Biochemist: What surface of the target does the binder cover?

Structural biologist: A patch of aromatic and acidic residues on helices, loops and strands of a Nocardiaceae protein, the Activator of Hsp90 ATPase homologue 1/2-like C-terminal domain-containing protein. All structures and binding effects here are computed, not measured.

Biochemist: The target, possibly a single domain, is: MTSHPEPTGLLERAETGVDLVLERVLDVPIDDVWDSLTVSERTARWYGSWEGTPGAGSTVRVTMGFEENAPASDLTILACDAPRYLALESDGWTFDVTLGTTGDGTTLTFRHHLTTTDGLEDIGPGWEYYLDMLVSTHTEGWSPSFDDYHPSQCGYYGSLSPSAPA

The starting antibody Fv is: VH: QVQLQESGPGLVKPSETLSLTCSVSGASIKINGLIWIRQPAGKGLEWIGRFYGSDTTDYNPSLRSRVTMSVDTSKNQFSLKLTSVTAADTAVYYCAREIRGMFFGEAIDYWGQGTLVTVSS VL: DIQMTQSPATLSASVGDRVSITCRASQSSSSWRAWYQQKPGKAPKLLIYKLSILFSGVPSRFSGSGSGSEFTLTISSLQPDDFAIYYCQQMTSGATTFGQGTKVEIK

Computed backbone of the complex, before any changes:
Amino acid sequence: MTSHPEPTGLLERAETGVDLVLERVLDVPIDDVWDSLTVSERTARWYGSWEGTPGAGSTVRVTMGFEENAPASDLTILACDAPRYLALESDGWTFDVTLGTTGDGTTLTFRHHLTTTDGLEDIGPGWEYYLDMLVSTHTEGWSPSFDDYHPSQCGYYGSLSPSAPA
Amino acid sequence: QVQLQESGPGLVKPSETLSLTCSVSGASIKINGLIWIRQPAGKGLEWIGRFYGSDTTDYNPSLRSRVTMSVDTSKNQFSLKLTSVTAADTAVYYCAREIRGMFFGEAIDYWGQGTLVTVSS
Amino acid sequence: DIQMTQSPATLSASVGDRVSITCRASQSSSSWRAWYQQKPGKAPKLLIYKLSILFSGVPSRFSGSGSGSEFTLTISSLQPDDFAIYYCQQMTSGATTFGQGTKVEIK
């Protein structure tokens, strides 16, 4: 376990822009990871609690407990195909999570659909932190600190170039 | 309660260096972005520069050749120097602090009250 | 250089009116947007950040929206305390730009 996590994000070209892609592997079953993404008491442990009626097309209100002053943000569910796919829109950002199985564990692929790479040097470290927070809820003795991600990862993301479409 | 207060000379002669210091109370300046902004009379806000992390600085390109910012964490202060000033540099100067968020660079939550600096012979 | 253009430059309105201020960036960005209110002789105050999040203590009549290069501050029912100058802002770790301001005044 390092005190300075290495950045993992990659850029992939997409039809109308680029995707920021981050992957994690969790040593727990897919339904446990899905609960960490969708159950309010679980999302509160790494991102924020939420209130409202969930479902595709619905908007829920997330309290961002890890941000200074715990601001509330509206989060619209664009698609939900449990336990594998969740697409969201919040604060003008569109992103999704795809889960797959690997052995007894779970692969998590996060995609933030960017229209431009301007601002990526701040966006990347934020998602690295939050995804590590998610993983840490399944790992005893690990608690990520944002100071280890920003500004240390800004150089990586500022120089990151998109790859050709796969 | 976080408070920011600008200090420095209110009058600077043309071609000389404008120097300002921001004193911060109620919070450490170590973890937030630190910003200088100016506003000429009757005009809009102009960002001057931002300091963050241990030594990372971003400057407004139109001012970059004349601007230096520095931080003294032991005094909880940060400073601005603007060289070779002209009358166009007359403005109210604000120091400010950025919200600490996980997607850094999100907004400015606390501003100093501002200090007028006049460039005049 | 990213340019930020606000419209209108001046907005005359009455108490109770719904008003909107639009900010356009010269280039699209994934960076966050913020809105500030400034009254005469005072420093600006933060209203909205991360495009649409109300800062603590800001009345719910203020809202923010937008996408790509265009974003809007809306006041749903103008109050006497809302007559002020409003600035949009775009922030990144590499650059910060303010709009030129919109004065909201009594009709």
């Amino acid at each position: 376990m390092t005190s300075h996590p290495e950045p993992t994000g990659l850029l992939e070209r997409a039809e109308t822009g680029v995707d920021l892609v981050l992957e994690r592997v969790l040593d727990v079953p897919i339904d446990d990871v899905w609960d960490s993404l969708t159950v309010s008491e679980r999302t509160a442990r790494w991102y924020g609690s939420w209130e409202g009626t969930p479902g595709a097309g619905s908007t829920v209100r997330v309290t961002m407990g890890f941000e200074e002053n715990a601001p509330a943000s509206d989060l619209t569910i664009l698609a939900c195909d449990a336990p594998r796919y969740l697409a969201l829109e919040s604060d003008g950002w569109t992103f999704d999570v795809t889960l797959g199985t690997t052995g007894d564990g779970t692969t998590l692929t996060f995609r933030h659909h960017l229209t431009t790479t301007d601002g990526l040097e701040d966006i990347g470290p934020g998602w690295e932190y939050y995804l590590d927070m998610l993983v840490s809820t399944h790992t005893e003795g690990w608690s990520p600190s944002f100071d280890d991600y920003h500004p240390s990862q800004c150089g990586y993301y500022g120089s990151l170039s998109p790859s050709a479409p796969a | 309660q976080v408070q920011l207060q600008e200090s420095g000379p209110g009058l600077v002669k043309p071609s000389e260096t404008l120097s300002l210091t921001c004193s911060v109370s109620g919070a450490s300046i170590k973890i937030n972005g630190l910003i200088w902004i100016r506003q000429p009379a009757g005009k809009g806000l102009e960002w001057i520069g931002r300091f963050y992390g241990s030594d990372t600085t971003d400057y407004n390109p139109s001012l970059r050749s004349r601007v230096t910012m520095s931080v003294d964490t032991s005094k909880n202060q940060f400073s601005l120097k603007l060289t070779s000033v002209t009358a166009a540099d007359t403005a109210v100067y604000y120091c400010a602090r950025e919200i600490r968020g996980m997607f850094f660079g999100e907004a400015i939550d606390y501003w100093g009250q501002g200090t007028l600096v006049t460039v005049s012979s | 250089d990213i340019q930020m253009t606000q419209s209108p430059a001046t907005l005359s309105a009455s108490v109770g009116d719904r008003v909107s201020i639009t900010c356009r960036a010269s280039q699209s960005s994934s960076s966050w947007r913020a809105w500030y209110q400034q009254k005469p002789g005072k420093a600006p105050k933060l209203l909205i950040y991360k495009l649409s999040i109300l800062f603590s203590g800001v009345p719910s009549r203020f809202s923010g929206s937008g996408s790509g290069s265009e974003f809007t501050l809306t006041i749903s029912s103008l109050q006497p305390d809302d007559f002020a100058i409003y600035y949009c802002q775009q922030m990144t770790s590499g650059a910060t730009t303010f709009g030129q301001g919109t004065k909201v005044e009594i009709k």

H: and L: mark its heavy and light chains, target residues have no prefix, and numbering is sequential along each chain. What does the first step, H:Phe104Tyr + L:Ile53Val, do?

Structural biologist: It is predicted to improve binding and becomes the working design. In CDR-H3, the tyrosine keeps phenylalanine's contact with His150 and adds Asp122, a plausible neighbor for a more polar ring. In CDR-L2, isoleucine rests on Ser73 and Asp91, which the shorter valine only brushes. Neither edit can be credited alone.

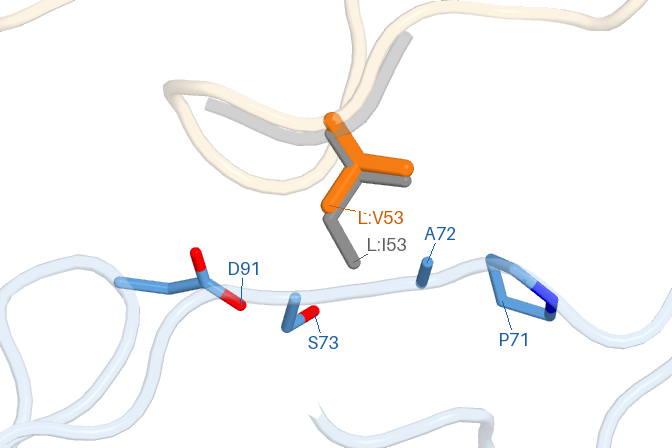
L:Ile53Val near Pro71, Ser73 and Asp91, with the old side chain gray, the new one orange and target residues blue. These views use one predicted model apiece and draw its polar contacts as dashes; some don't hold up in repeat predictions, and the text doesn't count them.

Biochemist: And H:Gly101Ser + L:Thr92Ser?

Structural biologist: That is computed to be strongly unfavorable. The CDR-H3 glycine lies lightly against Glu67 and Phe146, and the CDR-L3 threonine meets Asp118. The variant cannot be placed reliably, so its contacts explain nothing.

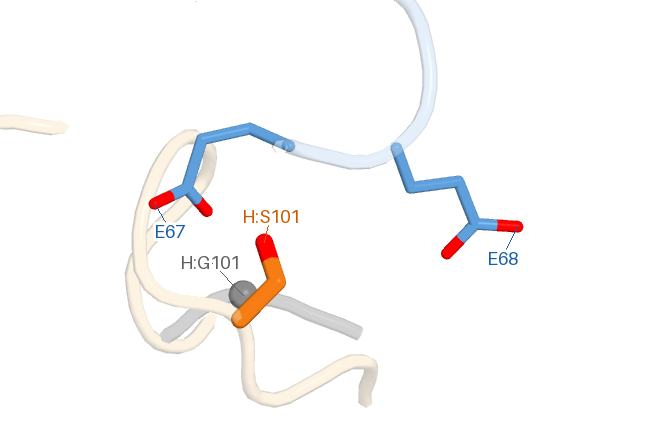
H:Gly101Ser near Glu67 and Glu68, overlaid on the earlier pose.

Biochemist: What about H:Arg100Tyr + L:Ser30Leu?

Structural biologist: The modelled interaction gets much weaker, again without a trustworthy pose. The CDR-H3 arginine forms a salt bridge with Asp147, which tyrosine cannot replace. The CDR-L1 serine hydrogen-bonds to Trp93, Thr116 and Asp118, where leucine may be too bulky.

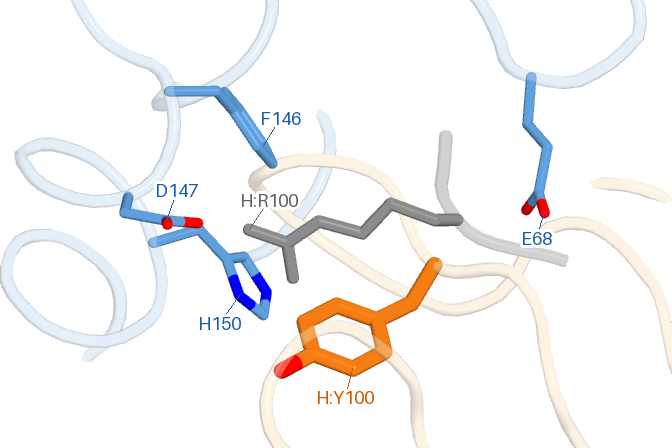
H:Arg100Tyr near Glu68, Phe146, Asp147 and His150, overlaid on the earlier pose.

Biochemist: How does H:Met102Pro + L:Ser31Phe fare?

Structural biologist: It is computed to be favorable, and both edits carry forward. In CDR-H3, proline gives up methionine's Phe66 contact and backbone hydrogen bond to Glu67, but still sits against Glu67, Tyr129, Tyr130 and Phe146, and may stiffen the loop. In CDR-L1, a serine that grazes Asp118 and Gly119 becomes a ring against hydrophobic Trp93 and Ile123. Meanwhile H:Arg100 gains hydrogen bonds to His150, which H:Tyr104 leaves.

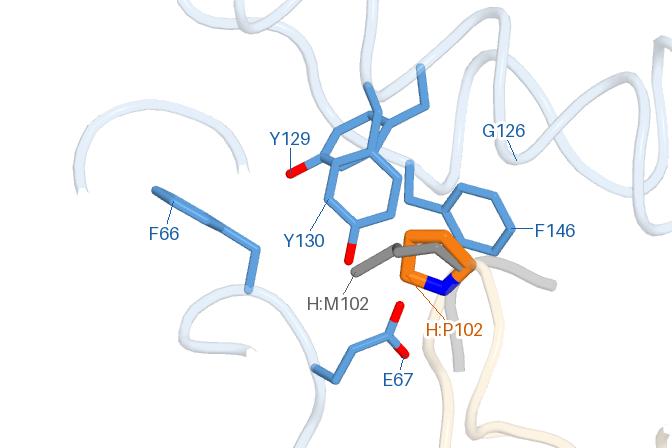
H:Met102Pro among Glu67, Tyr129, Tyr130 and Phe146.

Biochemist: What happens with H:Phe103Ile + H:Tyr104Arg?

Structural biologist: It is predicted to impair binding severely. The CDR-H3 phenylalanine nestles among Trp93, Ile123, Gly126, Trp127 and Tyr130; isoleucine loses Ile123 and Gly126, suggesting it underfills this pocket. H:Tyr104 now lies against Met64, Glu67 and Pro71, with a backbone hydrogen bond to Glu67. Arginine merely skims Glu67.

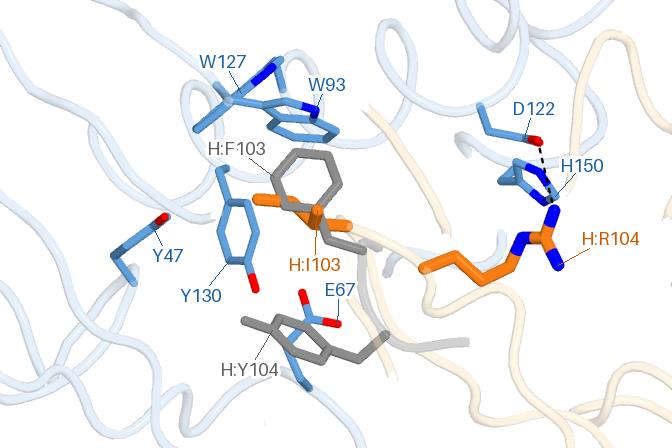
H:Phe103Ile + H:Tyr104Arg near Glu67, Trp93, Trp127 and Tyr130.

Biochemist: And H:Tyr52Asn + H:Arg100Glu?

Structural biologist: The modelled interaction gets weaker. The CDR-H2 tyrosine covers His150 and Pro151, while asparagine hardly reaches Pro151. Glutamate retains backbone bonding to Glu68 but puts a like charge beside it, and loses arginine's links to Phe146, Asp147 and His150.

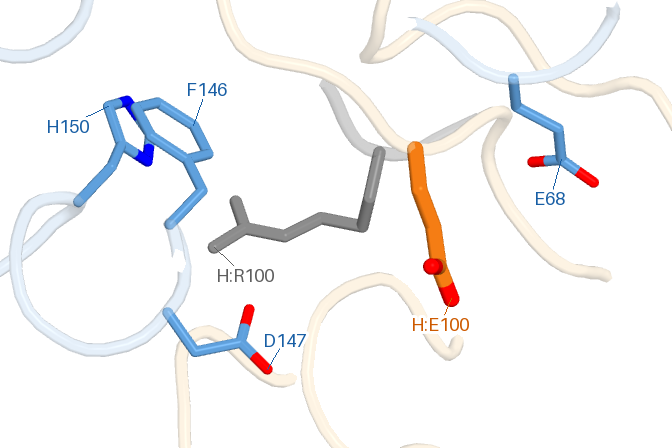
H:Arg100Glu near Glu68, Phe146, Asp147 and His150.

Biochemist: What comes of H:Arg100Tyr + H:Tyr104Thr?

Structural biologist: The pair is computed to be very unfavorable. The new tyrosine lies against Glu68 and Phe146 but lacks the Asp147 salt bridge and His150 hydrogen bonds. Threonine touches only Glu67, apparently too short to span Met64 and Pro71.

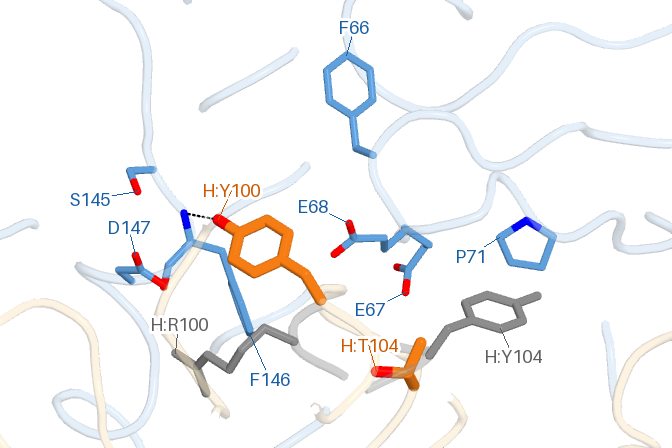
H:Arg100Tyr + H:Tyr104Thr near Glu67, Glu68, Pro71, Phe146 and Asp147.

Biochemist: How about H:Gly101Glu + H:Tyr104Arg?

Structural biologist: This step is predicted to impair binding greatly. Replacing glycine adds a hydrogen bond to the Glu68 backbone, but presses a negative charge against Glu67 and Glu68. H:Arg100 loses its backbone bond to Glu68 and its Phe146 contact. The new arginine only grazes Glu68, so opposite charge seems a poor substitute for the ring's packing.

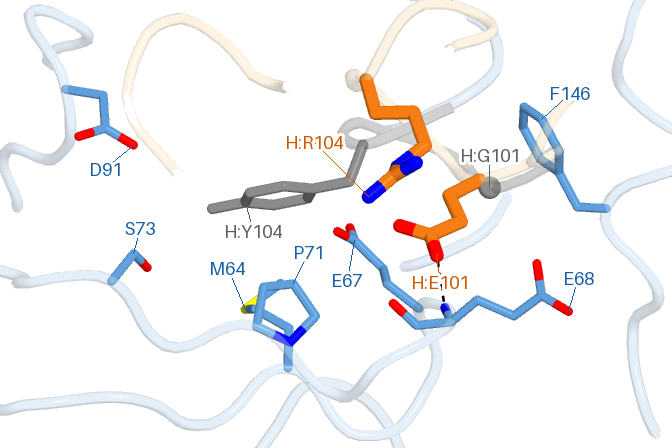
H:Gly101Glu + H:Tyr104Arg near Met64, Glu67, Glu68 and Pro71.

Biochemist: What does L:Val53Thr + L:Gly94Arg do?

Structural biologist: The modelled interaction gets stronger, and this becomes the working design. Threonine, like valine, just brushes Pro71, and now Ala72 too. In CDR-L3, glycine has no consistent partner, and arginine only just reaches Cys154 and Gly155. Positive charge may suit this acidic target, but such light contacts do not explain the gain.

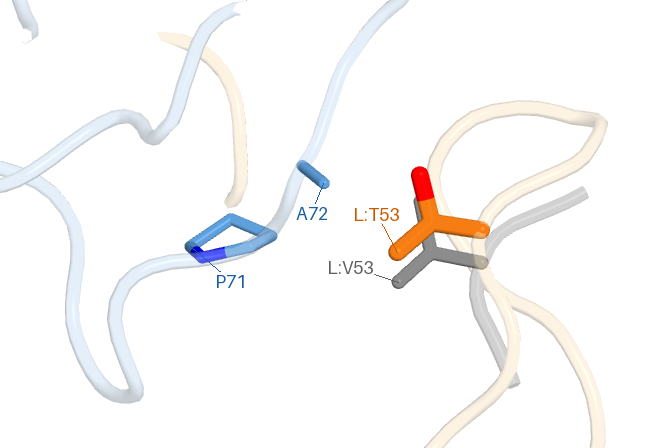
L:Val53Thr beside Pro71 and Ala72.

Biochemist: And H:Gly101Asn + H:Tyr104Arg?

Structural biologist: That is computed to be highly unfavorable. Asparagine meets Glu67 and bonds to the Glu68 backbone, yet H:Arg100 loses the same contacts as with glutamate. Since asparagine is neutral, the trouble may be having a side chain there at all. The new arginine also forfeits every steady contact of the tyrosine, which by now include a hydrogen bond to Ser73.

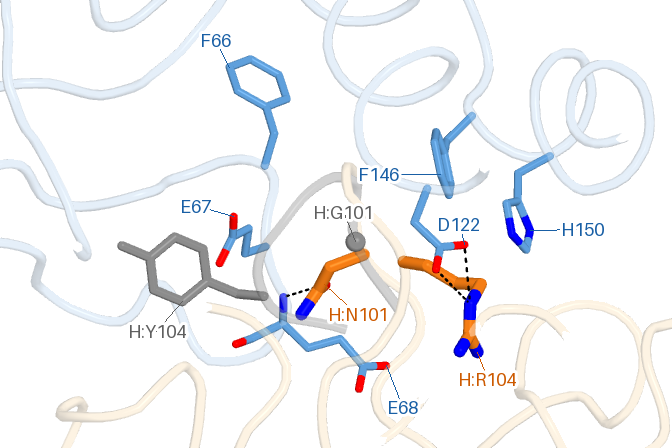
H:Gly101Asn + H:Tyr104Arg near Glu67, Glu68 and Phe146, with the old binder overlaid on the new pose.

Biochemist: What about H:Tyr52Phe + H:Tyr104His?

Structural biologist: The modelled interaction becomes far weaker. Phenylalanine preserves the contacts with His150 and Pro151, whereas the smaller, more polar histidine holds none of tyrosine's partners. That points toward H:Tyr104His, though it is not isolated. A new salt bridge from L:Lys50 to Glu67 does not compensate.

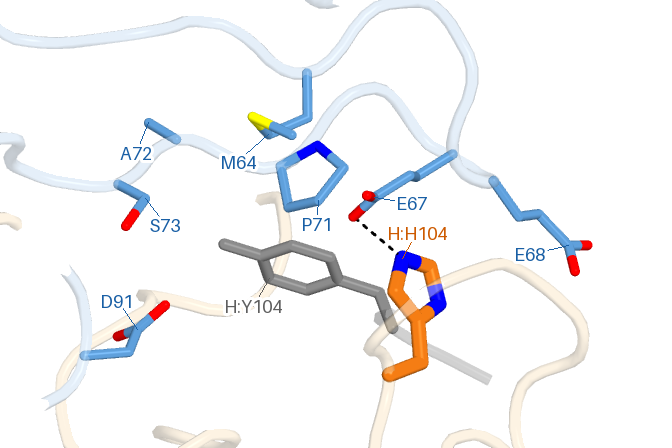
H:Tyr104His near Met64, Glu67, Pro71 and Ser73.

Biochemist: How does H:Gly101Glu + L:Ser93Glu turn out?

Structural biologist: It is predicted to impair binding sharply. The heavy-chain glutamate again crowds Glu67 and Glu68. The CDR-L3 serine hydrogen-bonds to Asp122 and touches His150; its replacement has only a backbone bond to Glu121. Both edits bring acid to an acidic surface.

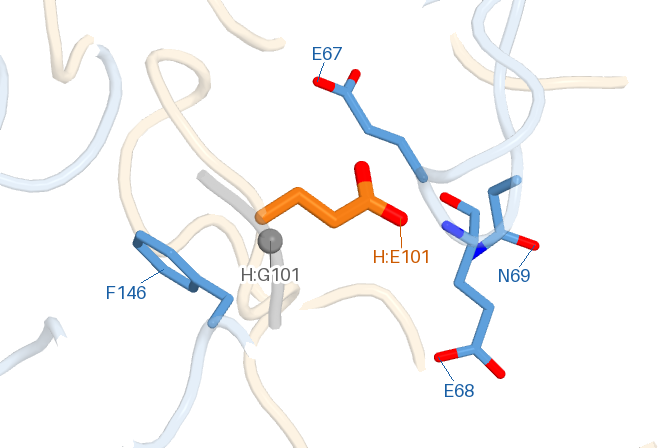
H:Gly101Glu beside Glu67, Glu68 and Asn69.

Biochemist: And H:Thr56Phe + H:Phe103Asp?

Structural biologist: The step is computed to be strongly unfavorable. In CDR-H2, phenylalanine trades threonine's Pro151 contact for Cys154 and Gly155. Aspartate abandons the aromatic pocket and sits against like-charged Glu67, probably the larger cost. L:Lys50 also loses its salt bridge with Asp91.

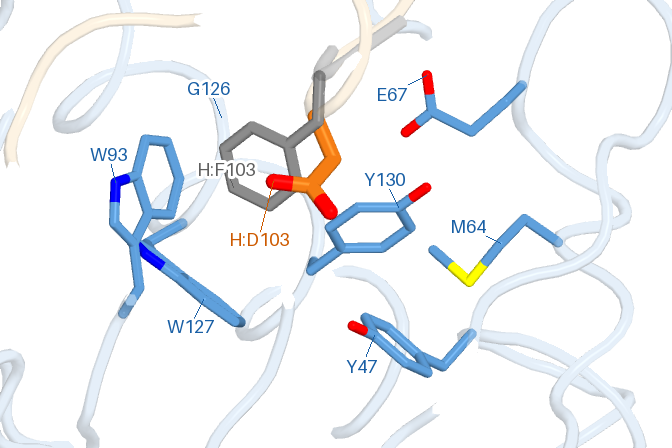
H:Phe103Asp near Glu67, Trp93, Trp127 and Tyr130.

Biochemist: What of H:Arg100Ile + L:Trp32Thr?

Structural biologist: The modelled interaction gets much weaker, and no dependable pose emerges. Isoleucine cannot supply arginine's polar links to Asp147 and His150. In CDR-L1, threonine is presumably too small to replace tryptophan against Trp93, Asp122 and Ile123.

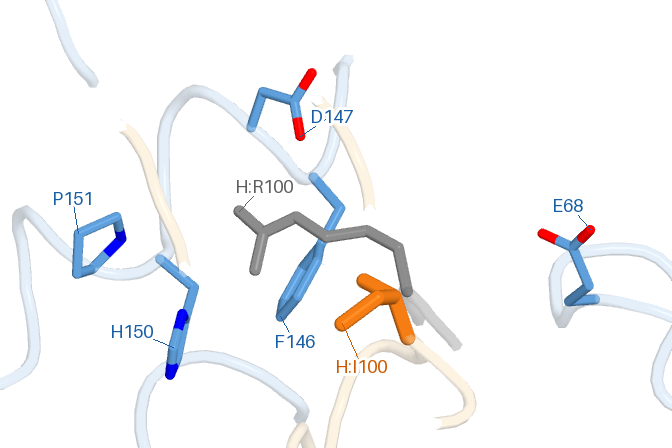
H:Arg100Ile near Glu68, Phe146, Asp147 and His150.

Biochemist: Which design comes out best overall?

Structural biologist: The one with H:Met102Pro + H:Phe104Tyr + L:Ser31Phe + L:Ile53Thr + L:Gly94Arg relative to the start. Its interface is modelled confidently, and it is predicted to bind far better than the starting antibody.

Its sequence is: VH: QVQLQESGPGLVKPSETLSLTCSVSGASIKINGLIWIRQPAGKGLEWIGRFYGSDTTDYNPSLRSRVTMSVDTSKNQFSLKLTSVTAADTAVYYCAREIRGPFYGEAIDYWGQGTLVTVSS VL: DIQMTQSPATLSASVGDRVSITCRASQSSSFWRAWYQQKPGKAPKLLIYKLSTLFSGVPSRFSGSGSGSEFTLTISSLQPDDFAIYYCQQMTSRATTFGQGTKVEIK

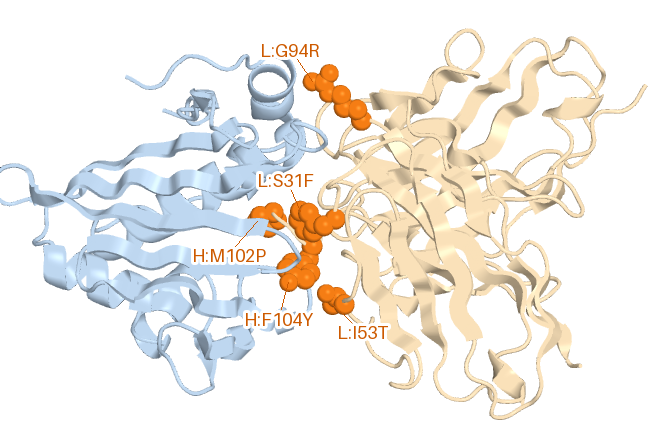
The whole final complex, with the target pale blue, the binder pale orange and changed side chains as orange spheres.

Biochemist: So what does this target want from a binder?

Structural biologist: Edits come in pairs, so individual preferences are inferences, but the predictions favor an interface built around CDR-H3. They favor H:Arg100 reaching Asp147 and His150, a glycine at H:101, and a compact H:Pro102 against Tyr129, Tyr130 and Phe146. The large rings of H:Phe103 and H:Tyr104 appear important, the former in the pocket lined by Trp93, Trp127 and Tyr130, the latter across Met64, Glu67 and Pro71.

Around that core, they favor aromatics at L:31 and L:32 against Trp93 and at H:52 over His150 and Pro151, with a small hydrogen-bonding L:Ser93 at Asp122. They disfavor replacing H:Arg100 or H:Gly101, exchanging the central rings for smaller or charged side chains, and adding acids near Glu67, Glu68 or Asp122.